User: A lone phenylalanine stands out at this site on an archaeal thioredoxin-like fold domain-containing protein. What would make a nanobody suit that surface?

Target: MRVSNDVLREIEITFFFTPDCESCEEVYEFIEENLERISTEIGVKVTLKPIEVFSHLSIAEELGIVAVPSILIGKRMIIGSKEKSELIDEIKEAIKEVVESE

Starting nanobody: QVQLQESGGGLVQAGGSLRLSCAASGRTDSISLVAWFRQTPGKEREFVAAIILSSGSTLYADSVKGRLTISRGNAKNTVSLQMNVLKPDDTAVYYCAALAKGPVPESLYWGQGTQVTVSS

In silico complex, binder last:
């Protein structure tokens, strides 16, 4: 049975990037391509929200963004320096942490 | 590791001009983009201008088009912001920032800011 508002628990992934960041574009597309699979595997709805750092400086400063791309899930910040498959694994773990804490 | 230092701020009468400079030191060979931002008290920091160093391409916020010009500075590893026809609304702390390209992730560095005050 899907309990609460069941059909969906929704977890938002926030993706921080800057202009002229080719790696940001590549990483964003890679995550985007995997969202449905991650959602199905964990049993939640995962959405991806891009935030351009230069247009949202107060948020970036508050969160201490020092590198791009950076990915926020719950309270966990993931720096996108890893191989793409490792990045997806880290994203899954961060989502599971959010789900388990709620 | 990149350090950024702004300079050239000060007090100026409305209609006047100032030239800000952003000097980078440390491992500067990877810097690909330099940008200027500004912040007034009680407001969020806002984008002003950026320059992509490899191409010289520039980007400006609409609020400053035609009055402010970002360019490479005369000294190595510097970027300048020429500010003309200054208005009281341009009063702010001006920050430079740099994007250093490299293996993912690409690093962002911030300066400490320089005050620009435009009197009416």
């Amino acid at each position: 049975m899907r309990v609460s508002n069941d059909v969906l628990r929704e977890i938002e992934i926030t993706f921080f990037f800057t202009p002229d960041c080719e790696s940001c574009e590549e990483v964003y597309e890679f995550i985007e391509e995997n969202l449905e699979r991650i959602s199905t595997e964990i049993g939640v709805k995962v959405t991806l929200k891009p935030i351009e750092v230069f247009s949202h400086l107060s948020i970036a400063e508050e969160l201490g963004i020092v590198a791009v791309p950076s990915i926020l899930i719950g309270k966990r910040m993931i720096i996108g320096s890893k191989e793409k498959s490792e990045l997806i694994d880290e994203i899954k773990e961060a989502i599971k942490e959010v789900v388990e804490s709620e | 590791q990149v350090q950024l230092q702004e300079s050239g701020g000060g007090l100026v009468q409305a209609g006047g001009s100032l030239r800000l400079s952003c000097a980078a030191s440390g491992r500067t060979d990877s810097i690909s983009l330099v940008a200027w931002f500004r912040q007034t008290p009680g407001k969020e920091r806002e984008f002003v201008a950026a320059i992509i160093l490899s191409s010289g391409s520039t980007l400006y916020a609409d609020s400053v088009k035609g009055r402010l010009t970002i360019s490479r500075g005369n000294a190595k590893n510097t970027v300048s912001l020429q500010m003309n026809v200054l208005k009281p609304d341009d009063t702010a702390v001006y920050y430079c920032a740099a994007l250093a390209k490299g293996p993912v992730p690409e690093s962002l560095y911030w300066g400490q800011g320089t005050q620009v005050t435009v009197s009416s």

Model: Every structure and outcome here is computed by a model, with nothing measured in an assay. The starting nanobody has no reliably predicted pose. Its numbering runs sequentially, without an antibody scheme.

User: Judge the first round, glutamate 106 to valine and leucine 108 to phenylalanine, in the binder's CDR3 loop. Does binding drop?

Model: Yes, predicted binding drops, so the start remains the current lead. Neither design docks convincingly, leaving no contacts to explain why.

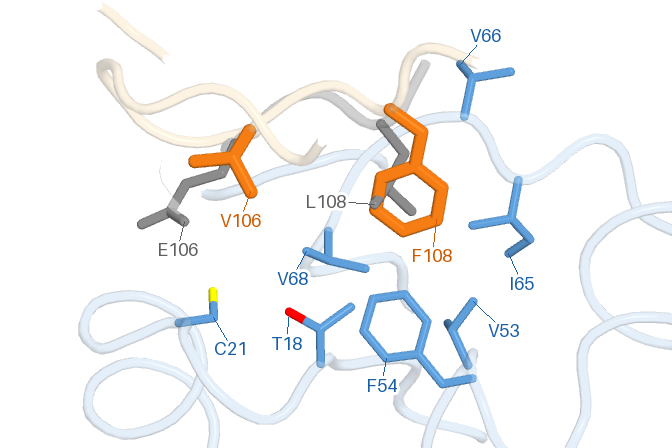
Binder edits to Val106 and Phe108 near target Cys21, Val53 and Val68, with old side chains gray, new ones orange and target residues blue. The close-ups each come from a single predicted structure, whose polar contacts are dashed; the discussion ignores those that don't recur across predictions.

User: Does valine 104 to alanine with glutamate 106 to tryptophan, also in CDR3, retain less affinity than the current lead?

Model: Yes, it is predicted to retain less and is set aside. One side chain shrinks and the other grows, but without a dependable pose the cause is unknown.

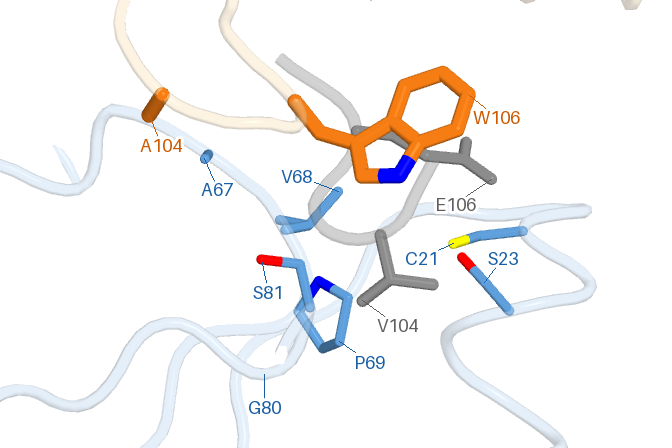
Binder edits to Ala104 and Trp106 near target Cys21, Ser23 and Pro69.

User: I need at least the current lead's equal. Does serine 107 to tyrosine with leucine 108 to phenylalanine clear that bar?

Model: Yes, it surpasses it in the prediction, and both edits carry forward. A definite pose emerges, with binder Tyr107 against target Val66 and Ala67. Binder Phe108 nestles among target Thr18, Val53, Val66, Ala67 and Val68, forming a backbone hydrogen bond with Val66. Aromatic rings plausibly suit this mostly nonpolar patch, although Phe108 is not enough when paired with Val106.

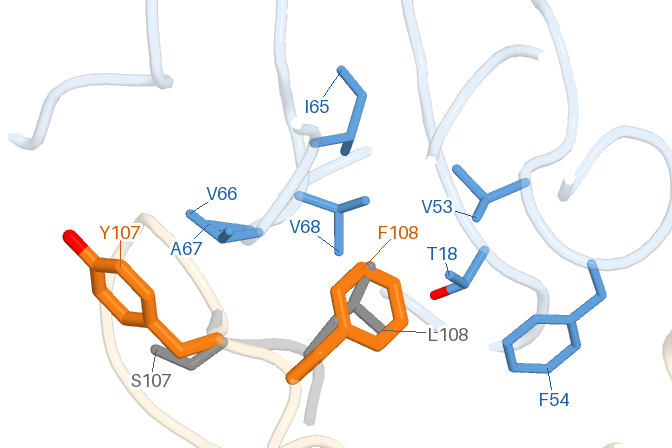
Binder edits to Tyr107 and Phe108 near target Val53, Val66, Ala67 and Val68.

User: Judge proline 105 to serine with phenylalanine 108 to tyrosine, in CDR3. Does binding fall?

Model: Yes, predicted binding falls sharply, and the lead stays. Binder Pro105 rests on target Ala67 and Ile79 in the lead, but the variant has no trustworthy pose. A looser loop or a hydroxyl in the nonpolar patch could be responsible.

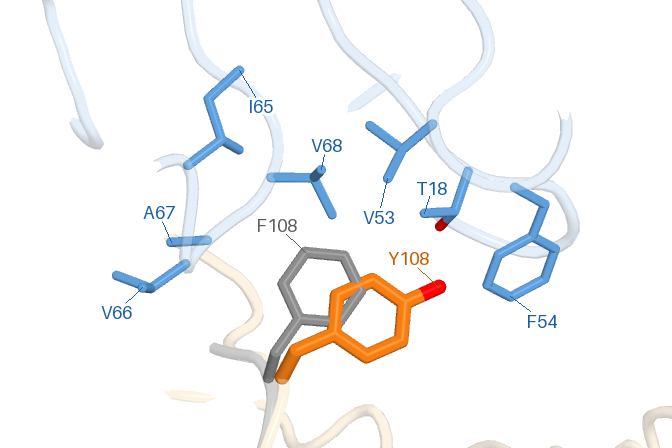
The binder edit to Tyr108 near target Thr18, Val53 and Val66.

User: Is affinity lower with serine 54 to lysine in CDR2, plus glutamate 106 to leucine?

Model: Yes, computed affinity is lower, so neither is kept. In the lead, binder Ser54 grazes target Asp20, while binder Glu106 hydrogen-bonds to target Ser23 and pairs backbones with Val68. The variant's placement is uncertain, and neither edit can be singled out.

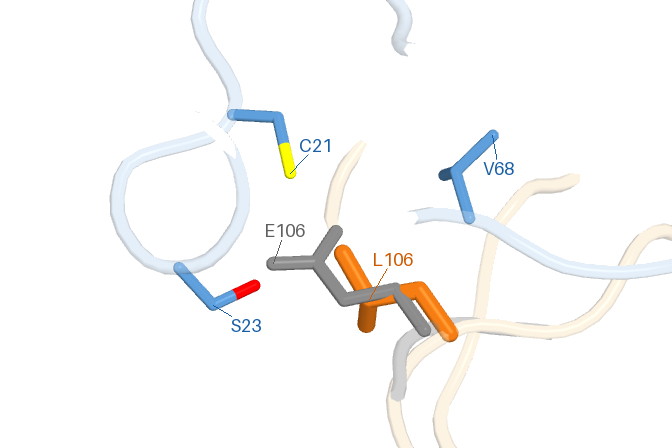
The binder edit to Leu106 near target Cys21, Ser23 and Val68.

User: Does leucine 59 to isoleucine in CDR2, with valine 104 to isoleucine, meet the current lead's standard?

Model: Yes, it roughly matches it in the model, without replacing it. Binder position 59 still touches target Pro19. Binder Ile104 keeps target Ser23, Gly80 and Ser81 but loses Val27 and Pro69, so these conservative swaps appear tolerated.

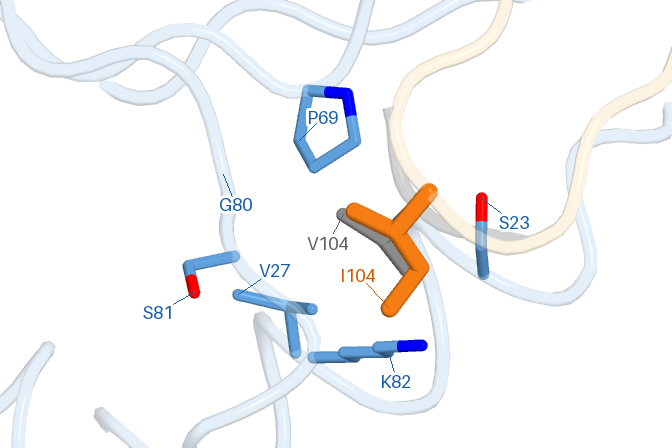
The binder edit to Ile104 near target Ser23, Gly80 and Ser81.

User: Judge leucine 33 to threonine in CDR1, with phenylalanine 108 to tyrosine. Does binding drop?

Model: No, predicted binding holds about steady, and the lead is unchanged. The nanobody sits differently, however. Binder position 33 still meets target Phe54, while Tyr108 trades the nonpolar patch and backbone bond for that same ring. This round therefore does not show that tyrosine fits where phenylalanine sits.

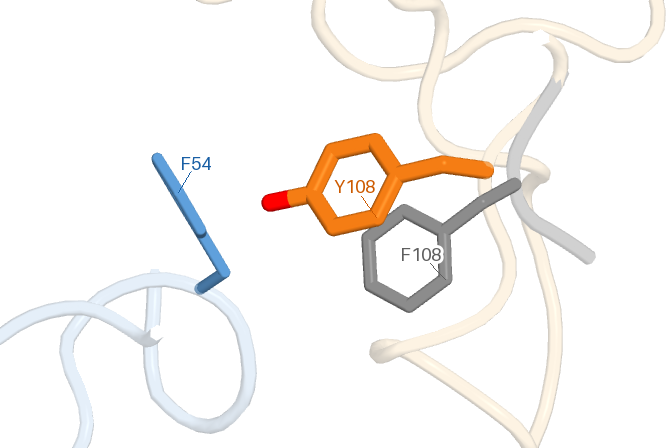
The binder edit to Tyr108 beside target Phe54, with the old binder laid onto the new pose.

User: Does isoleucine 52 to threonine in CDR2, with valine 104 to tyrosine, retain less affinity?

Model: No, it is predicted to hold more and becomes the current lead. Binder Ile52 merely leans on target Asp20, whereas Thr52 hydrogen-bonds to it, probably a better match for a carboxylate. Binder Tyr104 keeps target Val27 and Ser81 from valine's contacts. Either edit could supply the gain.

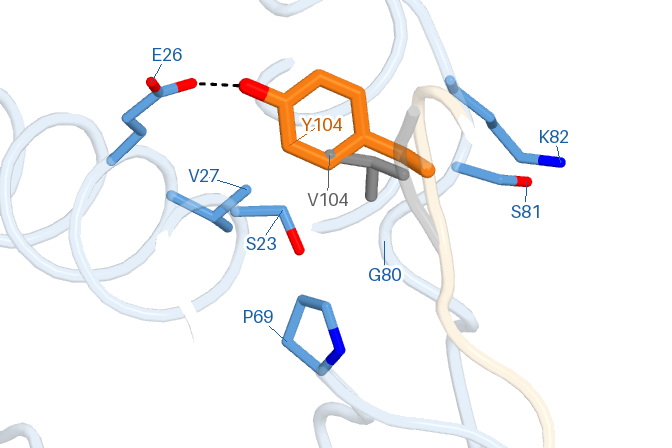
The binder edit to Tyr104 near target Glu26, Val27 and Ser81.

User: Is threonine 52 to valine with tyrosine 107 to phenylalanine at least as good as that?

Model: No, it falls short in the prediction and is dropped. Each edit removes a hydroxyl. Binder Phe107 still covers target Val66 and Ala67, but Val52 touches target Asp20 without the hydrogen bond, which seems the likelier cost.

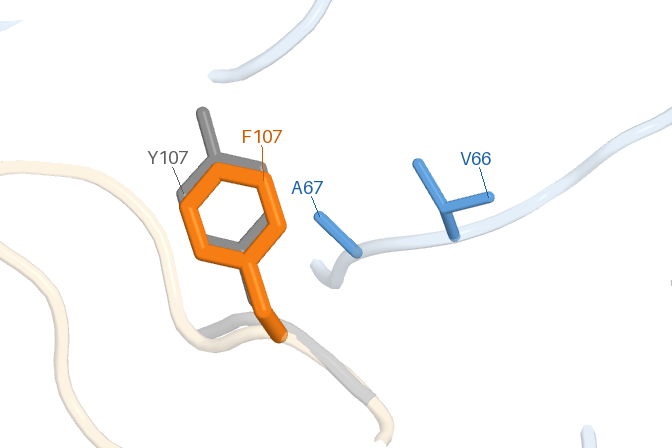
The binder edit to Phe107 near target Val66 and Ala67.

User: Judge proline 105 to isoleucine with phenylalanine 108 to tyrosine. Does binding weaken?

Model: Yes, modelled binding weakens greatly, so the lead stands. There, binder Pro105 lies against target Ile79 and Ser81, and Phe108 fills its patch. The variant finds no convincing position. Proline's rigidity may matter, but both rounds replacing it also introduce Tyr108.

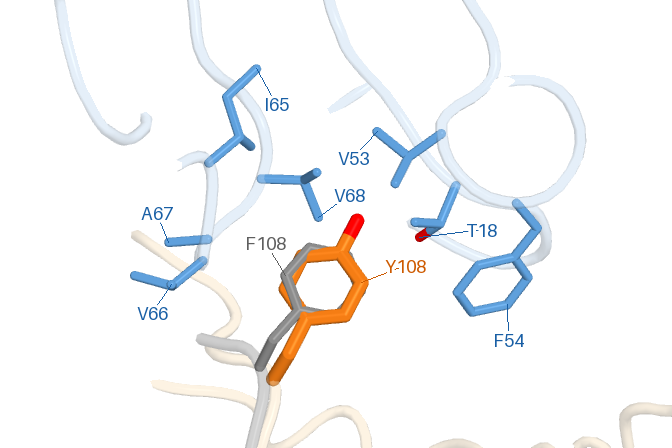
The binder edit to Tyr108 near target Val53, Val66 and Val68.

User: Does lysine 101 to histidine, alone in CDR3, leave less affinity?

Model: No, it gives far more predicted affinity and joins the current lead. Neither side chain touches the target consistently, but the backbone of binder Pro103 gains a hydrogen bond to target Ser23. An indirect effect on loop shape is possible, though the contacts hardly explain so large a gain.

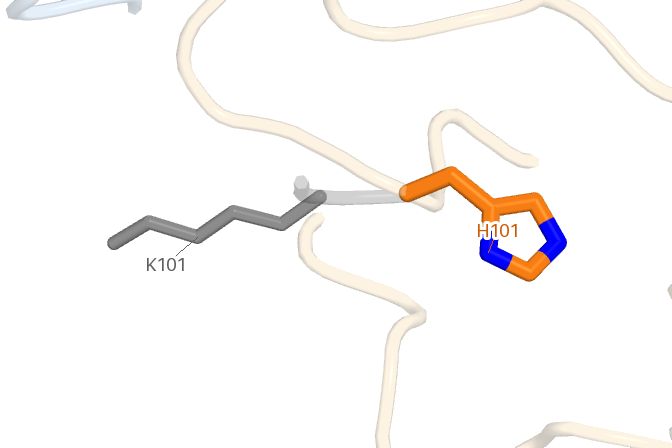
The binder edit to His101, with the old binder laid onto the new pose and no target residue close enough to draw.

User: Does leucine 33 to isoleucine with leucine 59 to methionine clear the new bar?

Model: Yes, it comes out about level in the model, and the lead stays. Binder Ile33 adds target Asp20 to its Phe54 contact, and Met59 adds target Phe54 to Pro19. Binder Ala35 and Ala50 also reach that ring, while Tyr104 loses target Lys82. Extra contacts need not bring an advantage.

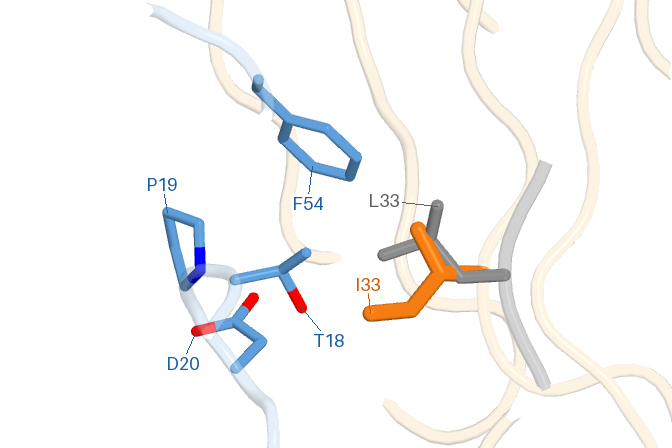
The binder edit to Ile33 near target Asp20 and Phe54.

User: Judge leucine 99 to serine with glutamate 106 to lysine, both in CDR3. Does binding drop?

Model: Yes, predicted binding drops steeply, and both are discarded. The lead's Leu99 presses on target Thr18 and Val68, and its Glu106 pairs backbones with Val68. The variant cannot be placed reliably, perhaps through lost nonpolar packing, the reversed charge or both.

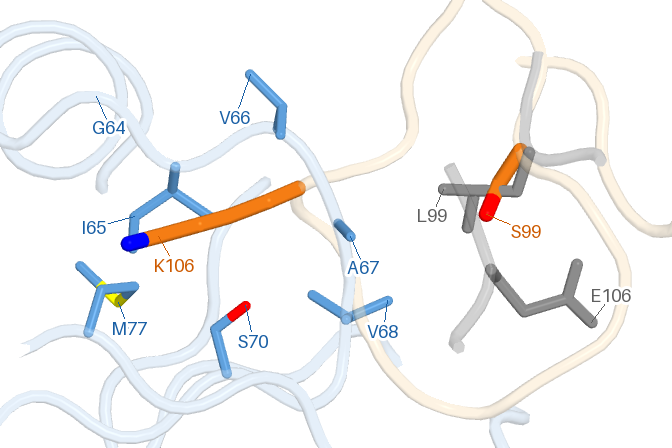
Binder edits to Ser99 and Lys106 near target Val66, Ala67 and Val68, with the variant laid onto the earlier pose.

User: Does threonine 52 to isoleucine with tyrosine 104 to glycine retain less affinity?

Model: Yes, it is expected to retain less, so the lead holds. By now binder Tyr104 contacts target Ser23, Val27, Ser81 and Lys82 and hydrogen-bonds to Glu26, whereas glycine only brushes Ser23 and Lys82. The hydrogen bonds from binder Thr52 and Pro103 also disappear. Any of these losses could contribute.

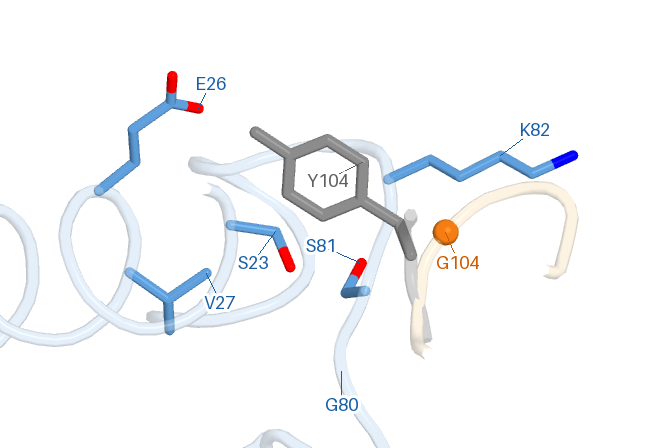
The binder edit to Gly104 near target Ser23, Glu26 and Lys82.

User: I need to match the current lead. Does serine 32 to histidine in CDR1, with glutamate 106 to tyrosine, manage it?

Model: Yes, it exceeds it in the prediction, and both edits are kept. Binder Ser32 has no lasting contact, whereas His32 hydrogen-bonds to the backbone of target Asp20. Binder Tyr106 preserves the backbone bond with target Val68 and adds packing against Cys21. Both reach the same target loop, and either may help.

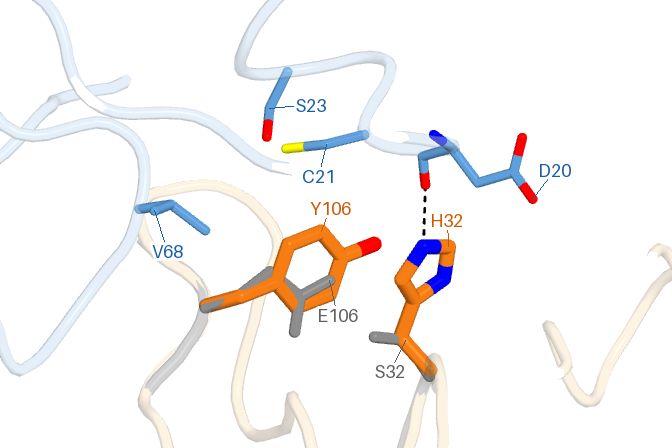
Binder edits to His32 and Tyr106 near target Asp20, Cys21 and Val68.

User: Judge leucine 33 to serine with tyrosine 106 to glutamine. Does binding decline?

Model: Yes, computed binding declines, and neither carries forward. Binder Ser33 lets go of target Phe54, and Gln106 keeps its backbone bond but loses target Cys21. Binder Ala35, Ala50 and Leu99 now meet Phe54, with Leu99 leaving target Val68. That rearrangement apparently fails to replace the lost packing.

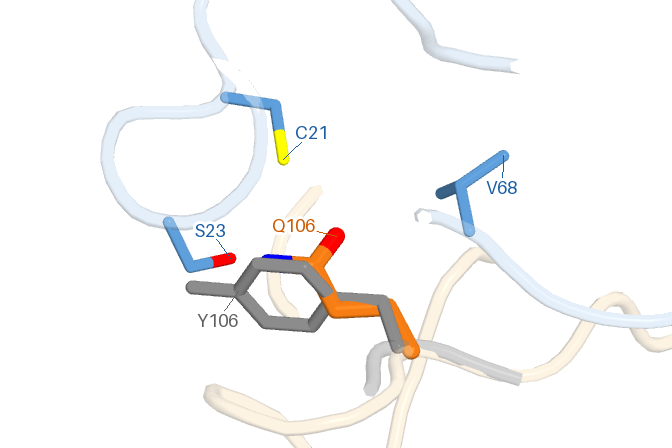
The binder edit to Gln106 near target Cys21 and Val68.

User: Does threonine 52 to arginine hold less affinity than the current lead?

Model: No, predicted affinity is about the same, and threonine stays. Binder Arg52 replaces the hydrogen bond to target Asp20 with packing and a salt bridge. Among other shifts, binder Tyr104 gains target Pro69 but loses Glu26 and Lys82, possibly offsetting any benefit.

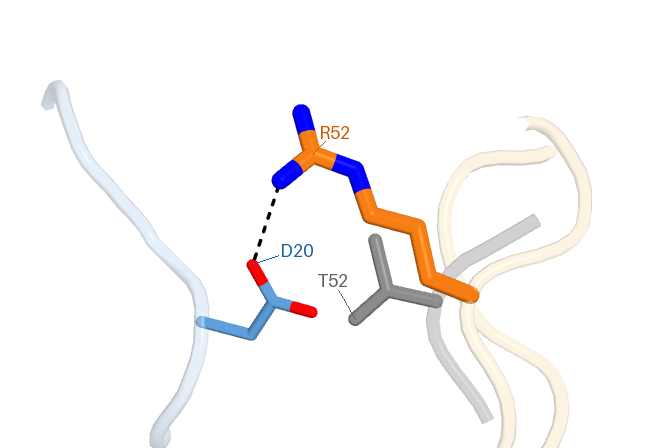
The binder edit to Arg52 beside target Asp20.

User: Does leucine 99 to asparagine with phenylalanine 108 to serine clear the current lead's bar?

Model: No, it falls far short in the prediction and is rejected. Binder Leu99 and Phe108 both cover target Thr18 and Val68 in the lead. With small polar replacements no dependable pose remains, probably because they cannot bury that patch.

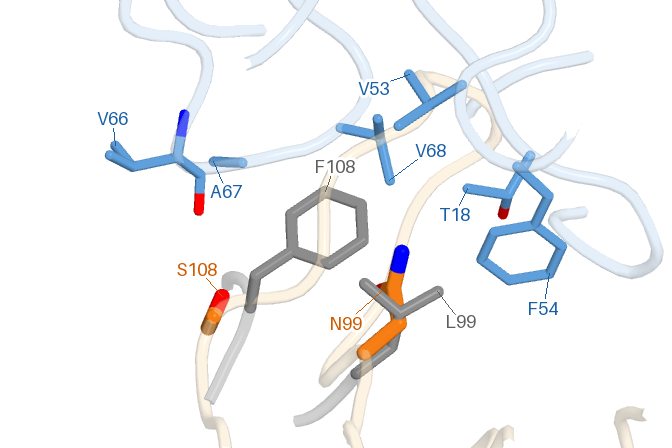
Binder edits to Asn99 and Ser108 near target Thr18, Val53 and Val68, with the variant laid onto the earlier pose.

User: Which design comes out best overall?

Model: The current lead, which is predicted to bind far better than the start. It carries the edits to His32, Thr52, His101, Tyr104, Tyr106, Tyr107 and Phe108.

Final nanobody: QVQLQESGGGLVQAGGSLRLSCAASGRTDSIHLVAWFRQTPGKEREFVAAITLSSGSTLYADSVKGRLTISRGNAKNTVSLQMNVLKPDDTAVYYCAALAHGPYPYYFYWGQGTQVTVSS

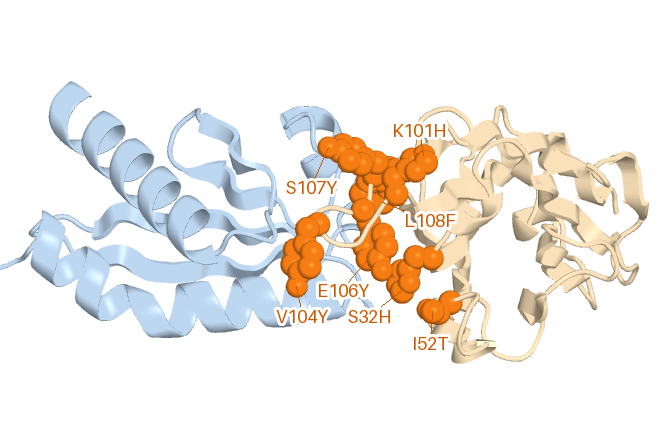
The whole final complex, with the target pale blue, the binder pale orange and side chains differing from the start as orange spheres.

User: What does this target want from a binder?

Model: The predictions favor a CDR3 that pairs its backbone with target Val66 and Val68 and covers the surrounding patch with nonpolar Leu99 and Phe108. They favor aromatic neighbours too: binder Tyr107 on target Ala67, Tyr106 on Cys21, and Tyr104 reaching Val27 and Glu26. Binder Pro105 and His101 may help shape this loop, and His101 is the only gain traced to a single edit.

Around target Asp20, the models prefer hydrogen-bonding partners: histidine at binder position 32, and threonine or arginine at 52. Target Phe54 takes nonpolar cover from binder Leu33 and the framework's Phe37 and Phe47. Other framework contacts, never edited here, join binder Trp110 to target Leu57, Glu44 to Ser58 and Arg45 to Glu61.

The predictions disfavor small polar residues at binder positions 99 and 108, glycine at 104, purely nonpolar side chains at 52, lysine at 106, and replacing Pro105 alongside Tyr108. Each of those warnings comes from paired edits, so blame on any single position remains an inference.